# Reading a nanobody interface on ParE, edit by edit

The target was the plasmid stabilization system protein ParE from Rhizobiaceae: MSVGRSPAIKRRRVAYTTTARADLRAIHRHIAHQDPPAADRFILDVHAKMLHLADLGLTGIDRHEVSPGLRSFAYRDRAVYFRLTDSHLHIIRILHGRQSLSPDDFTESET

The starting binder was a nanobody: QVQLQESGGGLVQAGGSLRLSCAASGNIEAFYFIGWYRQAPGKEREFVAAILDNGRTYYADSVKGRFTISRDNAKNTVYLQMNSLKPEDTAVYYCASIVSGYWGQGTQVTVSS

Backbone model:
Amino acid sequence: MSVGRSPAIKRRRVAYTTTARADLRAIHRHIAHQDPPAADRFILDVHAKMLHLADLGLTGIDRHEVSPGLRSFAYRDRAVYFRLTDSHLHIIRILHGRQSLSPDDFTESET
Amino acid sequence: QVQLQESGGGLVQAGGSLRLSCAASGNIEAFYFIGWYRQAPGKEREFVAAILDNGRTYYADSVKGRFTISRDNAKNTVYLQMNSLKPEDTAVYYCASIVSGYWGQGTQVTVSS
Repeated sequence: MSVGRSPAIKRRRVAYTTTARADLRAIHRHIAHQDPPAADRFILDVHAKMLHLADLGLTGIDRHEVSPGLRSFAYRDRAVYFRLTDSHLHIIRILHGRQSLSPDDFTESET
Repeated sequence: QVQLQESGGGLVQAGGSLRLSCAASGNIEAFYFIGWYRQAPGKEREFVAAILDNGRTYYADSVKGRFTISRDNAKNTVYLQMNSLKPEDTAVYYCASIVSGYWGQGTQVTVSS
């Protein structure tokens, strides 16, 4: 019988940068122009996905090719970009999945 | 820059009721989209209910018809009225600013059979 102990789950708090909050509001406005309840659900679903990753210690997809330490996950036609510390999952940007990426898009840190 | 303070938790018998409050102070923009989440020991945090500043509401299927979320914008306070409580509703309940990532400290709700 090996050690057998489950690894401690590294639970994290979710935080949004100023730019990520602006991204969310812009996406909400865009969807809400045609369908306000769908816009609300989009926000709730993104938040739920981020809580899932944060509570289970999941780390998403490594995107070091874009910027050191950057991680992502896809949700619908968007990509959510984030960075991790021991205590936090920091949402940096939420961009359209086909959007061209630049390291400059990801320079804002959580304040 | 936003502080969220939950209150109203406690011990109640199955079938009973409790009303939780979430009072916000600081930057009012964070009070735009407020939700209640709950977490039982050993489980993930679970969405319970949410309310927007325009009054639209959303509920988890497990609480529909039993819980009601409301808000009093003059007091910057959101309420969760919990009726017909069941032992499986036992959890720490958290108020959260959904788009800003601010969370309260949590309030314990325990439903005994």

The site centred on two helical stretches of ParE, one carrying R21, L24, R25 and H28, the other D40, I43, L44, H47 and L51, with Y16 on a nearby strand. The nanobody's CDR2 loop gathered around ParE's D40, CDR1 and CDR3 met the hydrophobic surface around L44, and the framework reached L51 and D55.

All structures and changes in binding described here were computed, not measured at the bench. Residues are numbered sequentially along each chain, not by an antibody scheme. Every edit was to the nanobody, and each variant was compared with the working design, the best one so far.

## The loops against the helices

The first variant, with F33L, L52M, Y58K and V99L, was a far poorer predicted binder. Originally, the binder's F33 had rested on ParE's D40, I43 and L44, and its Y58 had hydrogen-bonded to D40. The variant could not be placed reliably, so there were no new contacts to explain the drop.

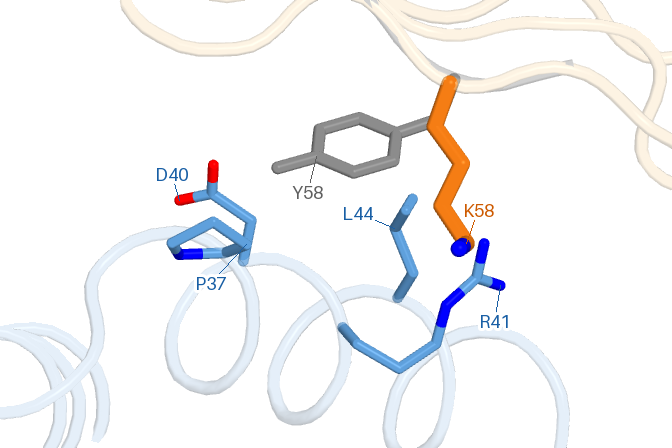
Y58K overlaid on the earlier pose, with the old side chain gray, the new one orange, and ParE's D40, R41 and L44 blue. These views use one predicted model apiece and draw its polar contacts as dashes; the text follows the consensus of the predictions, so the two can differ.

With Y32W, L52M, V99L and S100Y, the modelled interface improved. W32 traded a hydrogen bond to ParE's H28 for packing against R25 and H28, while M52 stayed on ParE's D40. In CDR3, where valine and serine had only grazed the target, L99 settled against ParE's Y16, L24 and I43, and Y100 lay on R21 and hydrogen-bonded to R25. Larger side chains probably filled unused space, and all four edits entered the working design.

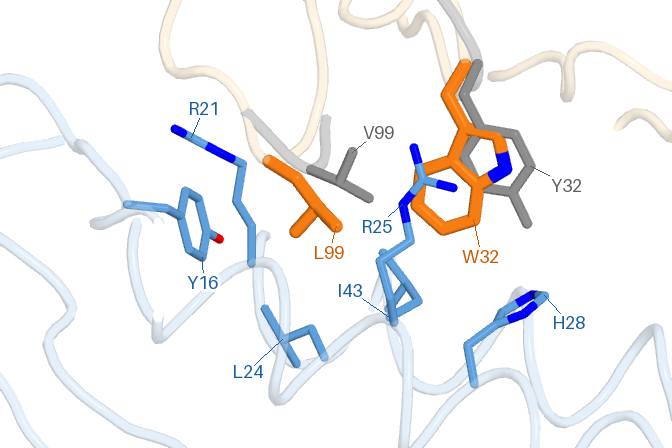
V99L and Y32W with ParE's Y16, L24, R25, H28 and I43.

W32H and F33I left predicted binding about the same. Neither new side chain kept a steady hold on ParE, although the binder's L99 gained a backbone hydrogen bond with ParE's Y16. The contacts do not clearly explain why losing the aromatic packing cost so little, and the edits were not kept.

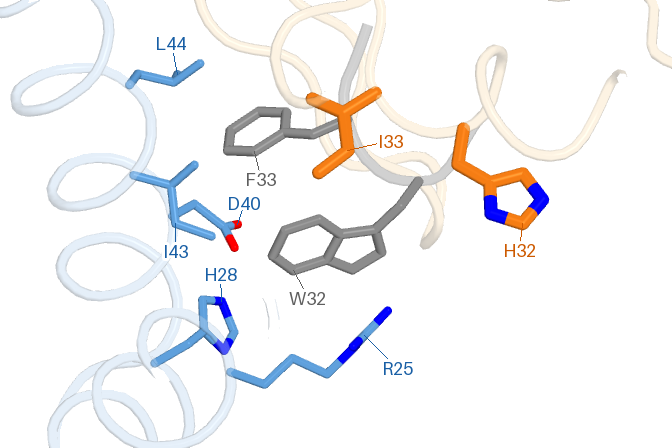
F33I and W32H near ParE's R25, H28, I43 and L44.

The pair L99V and Y100H was expected to hurt. Valine touched ParE's R21 in place of Y16, L24 and I43, and histidine stayed on R21 without the hydrogen bond to R25. Both shorter side chains seemed to lack the necessary reach.

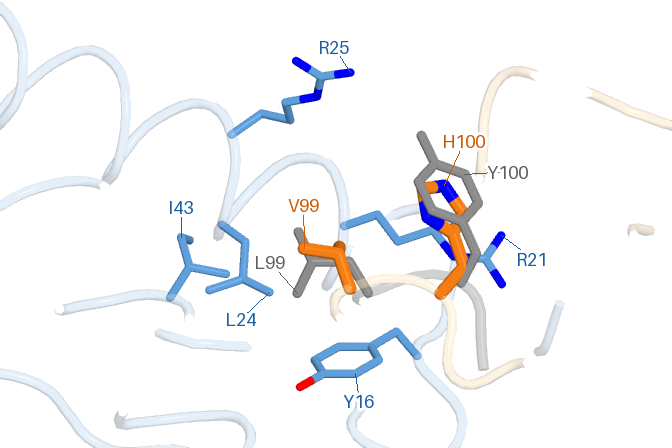
L99V and Y100H beside ParE's Y16, R21, L24 and R25.

## CDR2 and the surface around ParE's D40

E29D, T57G and Y58K together were predicted to impair binding severely. The binder's E29 and T57 had made no lasting contact, whereas Y58 had lain across ParE's D40, R41 and L44. No dependable pose emerged, but the old contacts made Y58K the likeliest cause.

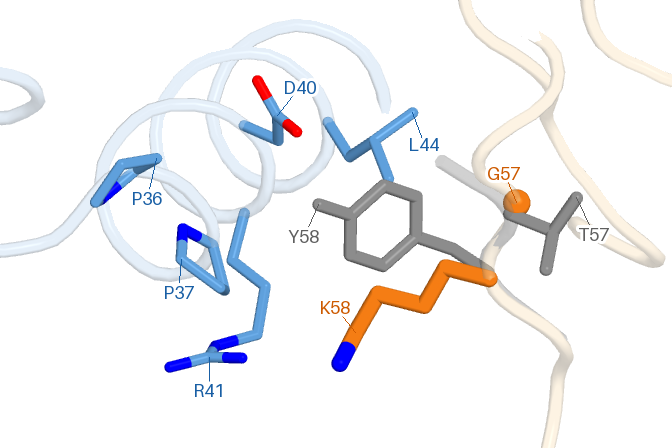
Y58K and T57G overlaid on the earlier pose, near ParE's D40, R41 and L44.

E29D and T57G alone gave a better predicted binder and were carried forward. Neither position touched ParE steadily before or after, so the contacts leave the gain unexplained. The comparison did isolate Y58K as the damaging edit in the previous variant.

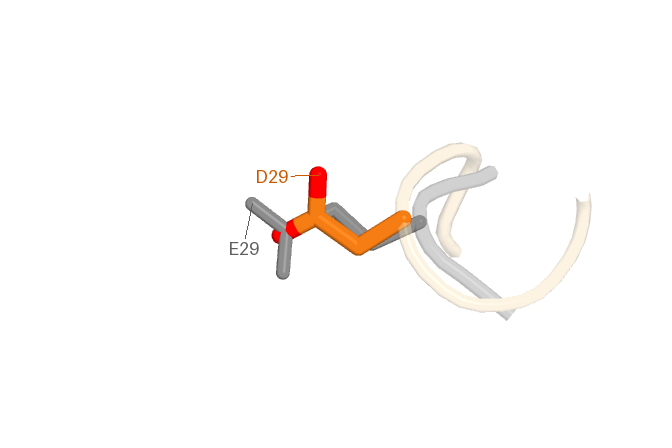
E29D, with no ParE residue close enough to draw.

After F33E, Y58F, Y100R and G101N, the modelled interaction became much weaker. E33 touched ParE's H47 instead of D40, I43 and L44, and F58 kept its packing but lacked the hydroxyl that had bonded to D40. R100 let go of ParE's R21 and R25, while N101 remained peripheral. An acid beside a hydrophobic patch and an arginine facing arginines were both plausible liabilities.

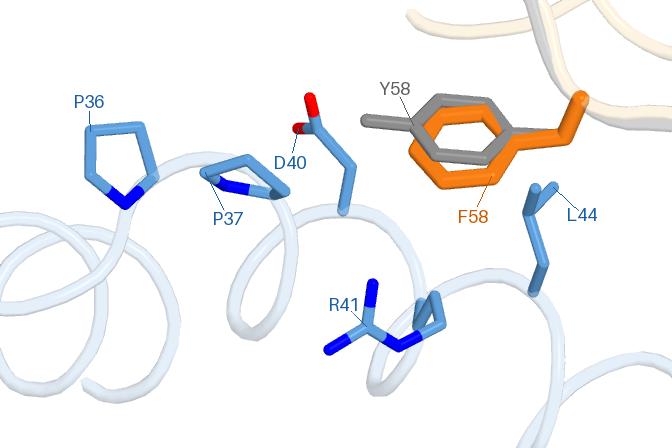
Y58F beside ParE's D40, R41 and L44.

N54S, R56A and Y58K were predicted to improve binding, and joined the working design. The nanobody shifted, with K58 forming a salt bridge to ParE's D45 and lying along L44 and A48, despite the nearby positive charge of R41. ParE's D40 lost its salt bridge to the binder's R56 but gained a hydrogen bond from S54. In the framework, Y37 now hydrogen-bonded to ParE's H47, and R45 lost its salt bridge to ParE's D55.

The previously harmful lysine thus worked in different company. One possible reason is that removing the long arginine freed CDR2 to sit where lysine could reach an acidic partner.

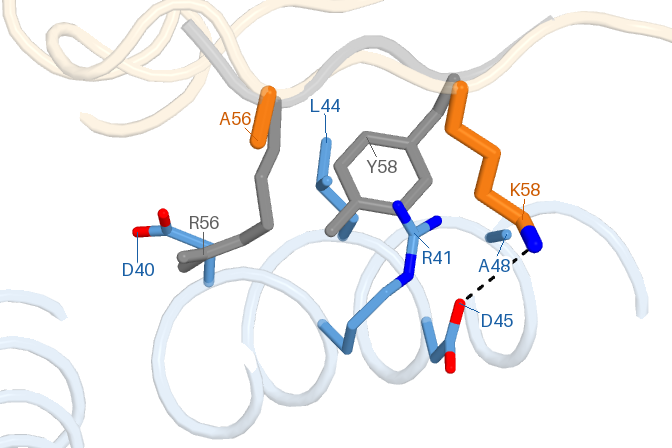
Y58K and R56A, with the old binder overlaid on the new pose, near ParE's D40, R41, L44, D45 and A48.

## CDR3, CDR1 and the hydrophobic surface

The modelled interface deteriorated sharply with F33L, S54Q, I98L and L99F. F99 reached further, to ParE's I43 and H47, and L98 stayed on H47. However, L33 lost ParE's I43 and L44, Q54 lost the hydrogen bond to D40, and the framework loosened its hold on H47 and L51. Extra contact at one position apparently could not repay losses elsewhere.

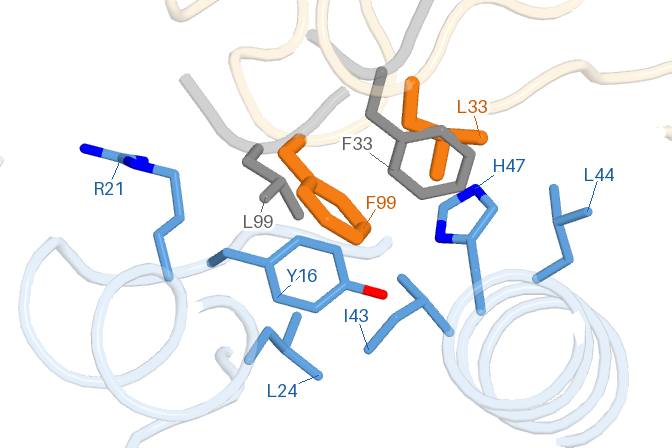
L99F and F33L among ParE's Y16, L24, I43, L44 and H47.

Combining F33L, G57T, L99Y and Y100F also produced a far poorer predicted binder. Y99 added a hydrogen bond to the backbone of ParE's I43, and T57 and F100 preserved the existing contacts, but L33 only brushed ParE's I43 and L44. These changes do not readily account for so large a drop.

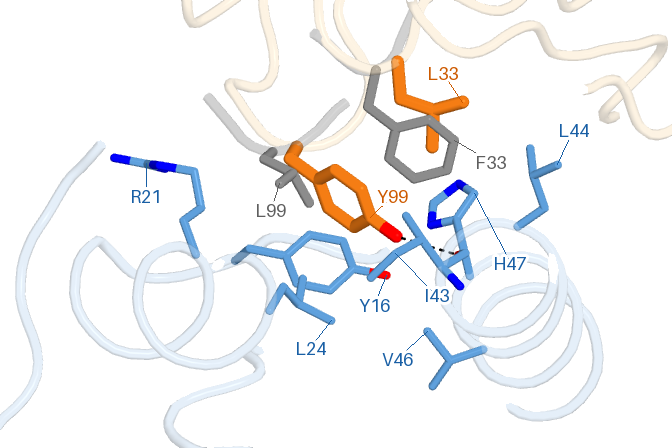
L99Y and F33L with ParE's Y16, R21, I43, L44 and H47.

D29R with L99W weakened the modelled interaction. Tryptophan kept leucine's contacts and extended to ParE's R25 and I43, while R29 brought a positive charge close to that same R25. Charge repulsion, excess bulk or both may have been responsible.

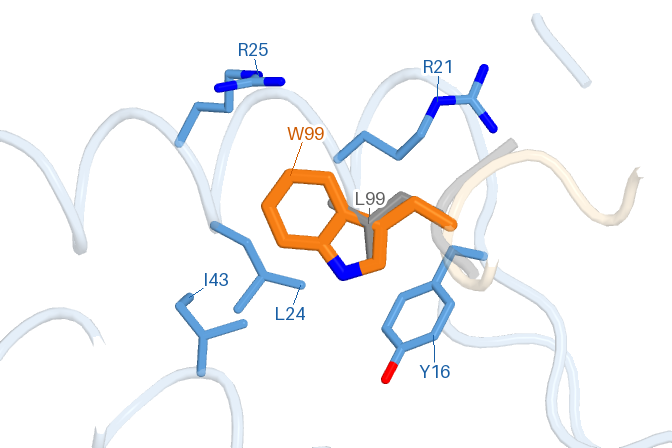
L99W against ParE's Y16, R21, L24, R25 and I43.

F33Y, S54T and G57A were expected to hurt considerably. Y33 and T54 retained their predecessors' partners, but A57 lost glycine's backbone hydrogen bond to ParE's R41, and framework contacts with ParE's H47 and L51 disappeared. Each edit added very little bulk, suggesting that this pose had little room to spare somewhere among these positions.

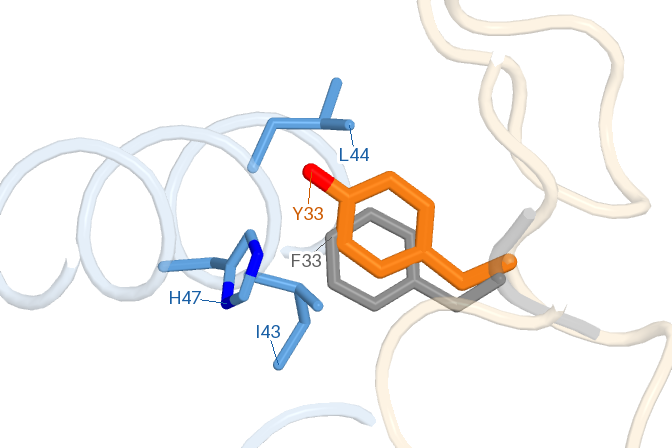
F33Y beside ParE's I43, L44 and H47.

With S54R and I98F, predicted binding fell steeply. R54 formed a salt bridge with ParE's D40 in place of serine's hydrogen bond, and F98 still lay on ParE's H47, but the binder's Y37 lost its bond to that histidine. The larger side chains may have disturbed the fit despite the attractive charge pairing.

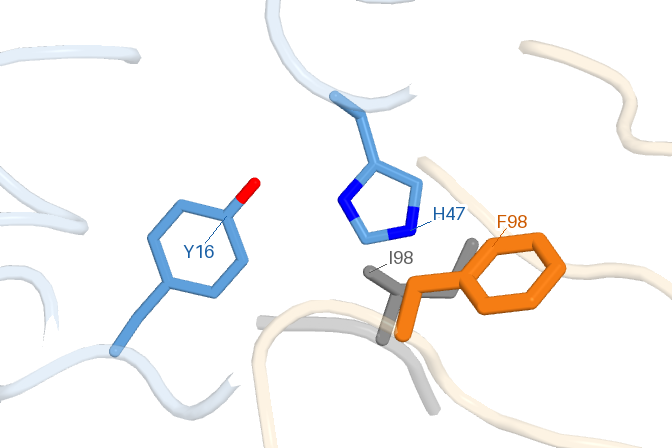
I98F near ParE's Y16 and H47.

A variant carrying S54P, G57H, I98T and L99R was predicted to bind far more weakly. The replaced residues had contacted ParE's D40, R41, H47 and the patch around L24, and no trustworthy pose remained. Proline cannot donate serine's hydrogen bond, and arginine probably suited the neighbourhood of ParE's R21 poorly.

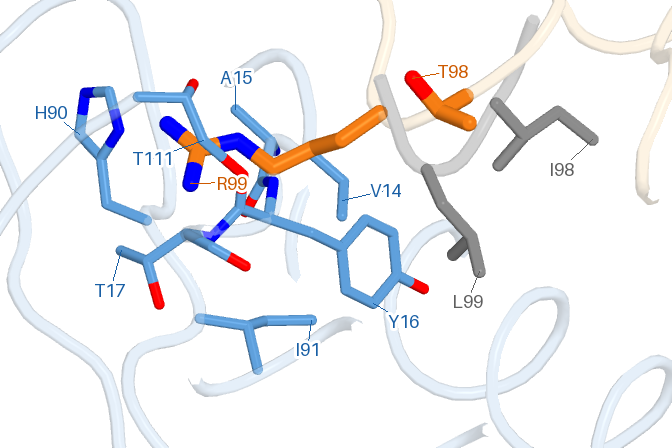
L99R and I98T overlaid on the earlier pose, with ParE's V14, A15, Y16 and T17.

## Around ParE's L44 and R21

F33L and A56S made no appreciable difference to the modelled interaction. L33 gave up most of phenylalanine's packing, while S56 added a hydrogen bond to ParE's D40. The effects may have cancelled, or both may have been small, which cautions against blaming F33L alone for earlier losses. The working design stayed unchanged.

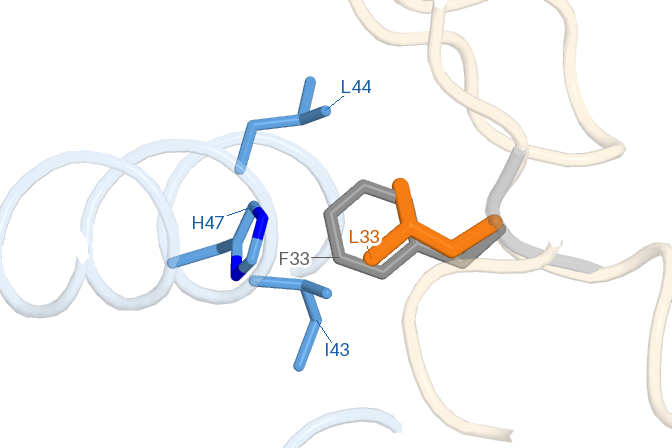
F33L next to ParE's I43, L44 and H47.

F31M, I34A, D53R and A56M likewise left predicted binding level and were not adopted. The first three positions had no steady contact with ParE before or after. M56 spread from ParE's D40 onto P37, R41 and L44, but the binder's G57 lost its bond to R41, perhaps offsetting the gain.

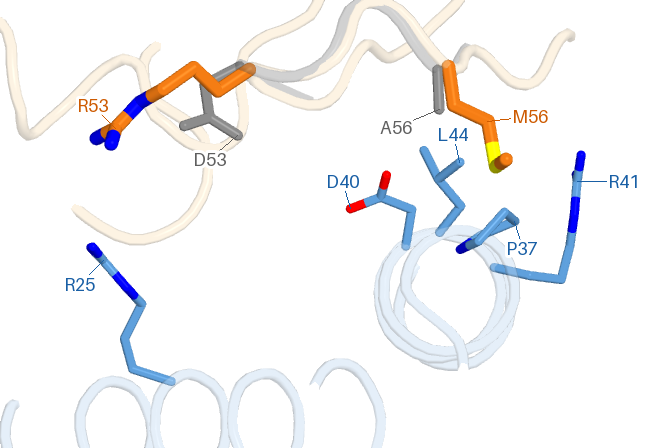
A56M and D53R with ParE's R25, P37, D40, R41 and L44.

F33D, K58Y and Y100N were predicted to impair binding greatly. The pose moved, with Y58 returning to ParE's D40 at the expense of the D45 salt bridge, and the framework recovering earlier contacts with ParE's L51 and D55. Meanwhile, D33 left the hydrophobic patch, N100 scarcely reached ParE's R21, and W32 lost ParE's H28 and I43. Small polar residues were probably poor substitutes for the two rings.

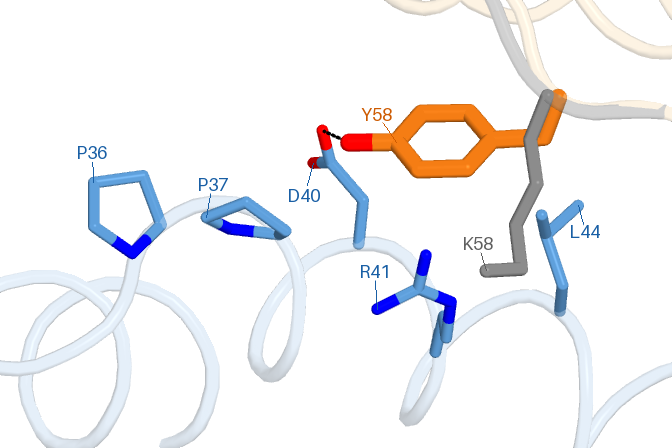
K58Y, with the old binder overlaid on the new pose, beside ParE's D40, R41 and L44.

Under A56G and L99I, the modelled interface deteriorated markedly. I99 kept ParE's Y16 and R21 but missed L24, and G56 made a backbone hydrogen bond to ParE's D40 as the neighbouring G57 lost its own to R41. Isoleucine branches closer to the backbone than leucine, and adjacent glycines can loosen a loop, so either edit could have contributed.

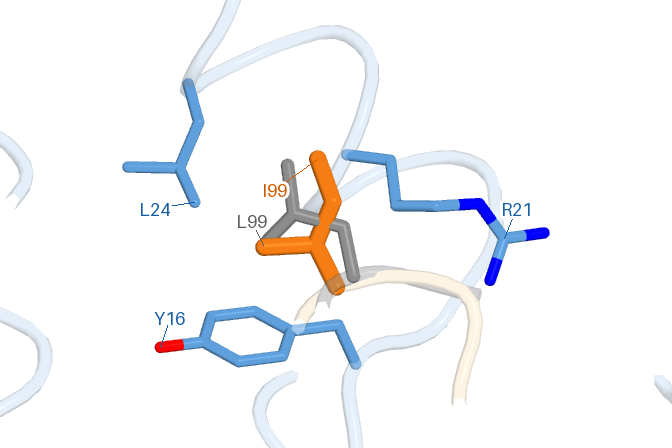
L99I against ParE's Y16, R21 and L24.

## The whole interface

The best design was the one completed by N54S, R56A and Y58K, which also carried E29D, Y32W, L52M, T57G, V99L and S100Y. It was a far better predicted binder than the start, with a confidently modelled interface.

Its sequence was: QVQLQESGGGLVQAGGSLRLSCAASGNIDAFWFIGWYRQAPGKEREFVAAIMDSGAGKYADSVKGRFTISRDNAKNTVYLQMNSLKPEDTAVYYCASILYGYWGQGTQVTVSS

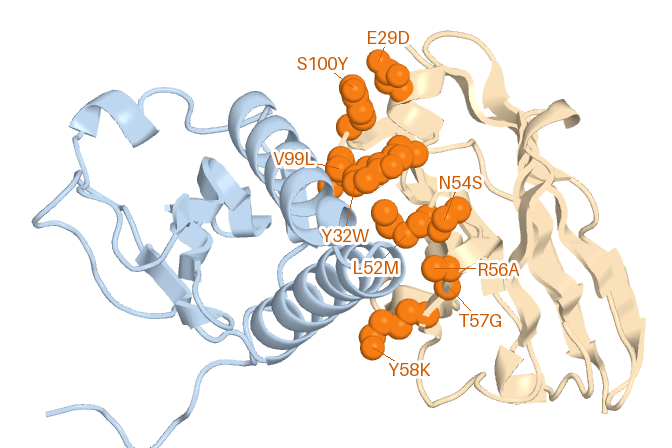
The final complex, with ParE pale blue, the nanobody pale orange, and side chains that differ from the start as orange spheres.

The predictions favored hydrophobic side chains of the appropriate shape across ParE's helices. In CDR3, that meant I98 on ParE's H47, L99 on Y16, R21 and L24, and Y100 on R21. Every variant replacing one of these fared worse, even when it added contacts, though none was a single edit. The binder's W32, F33 and M52 extended the packing, with some tolerance for change at 32 and 33.

In CDR2, the predictions favored a combination: a small hydrogen-bonding serine at 54 for ParE's D40, glycine at 57 with its backbone against R41, and lysine at 58 for D45. Position 56 accepted alanine, serine or methionine. The computed results argued against introducing K58 while N54 and R56 remained. More tentatively, they argued against acids at 33, larger residues at 54 and 57, aromatic rings at 99, and positive charges facing ParE's R21 and R25.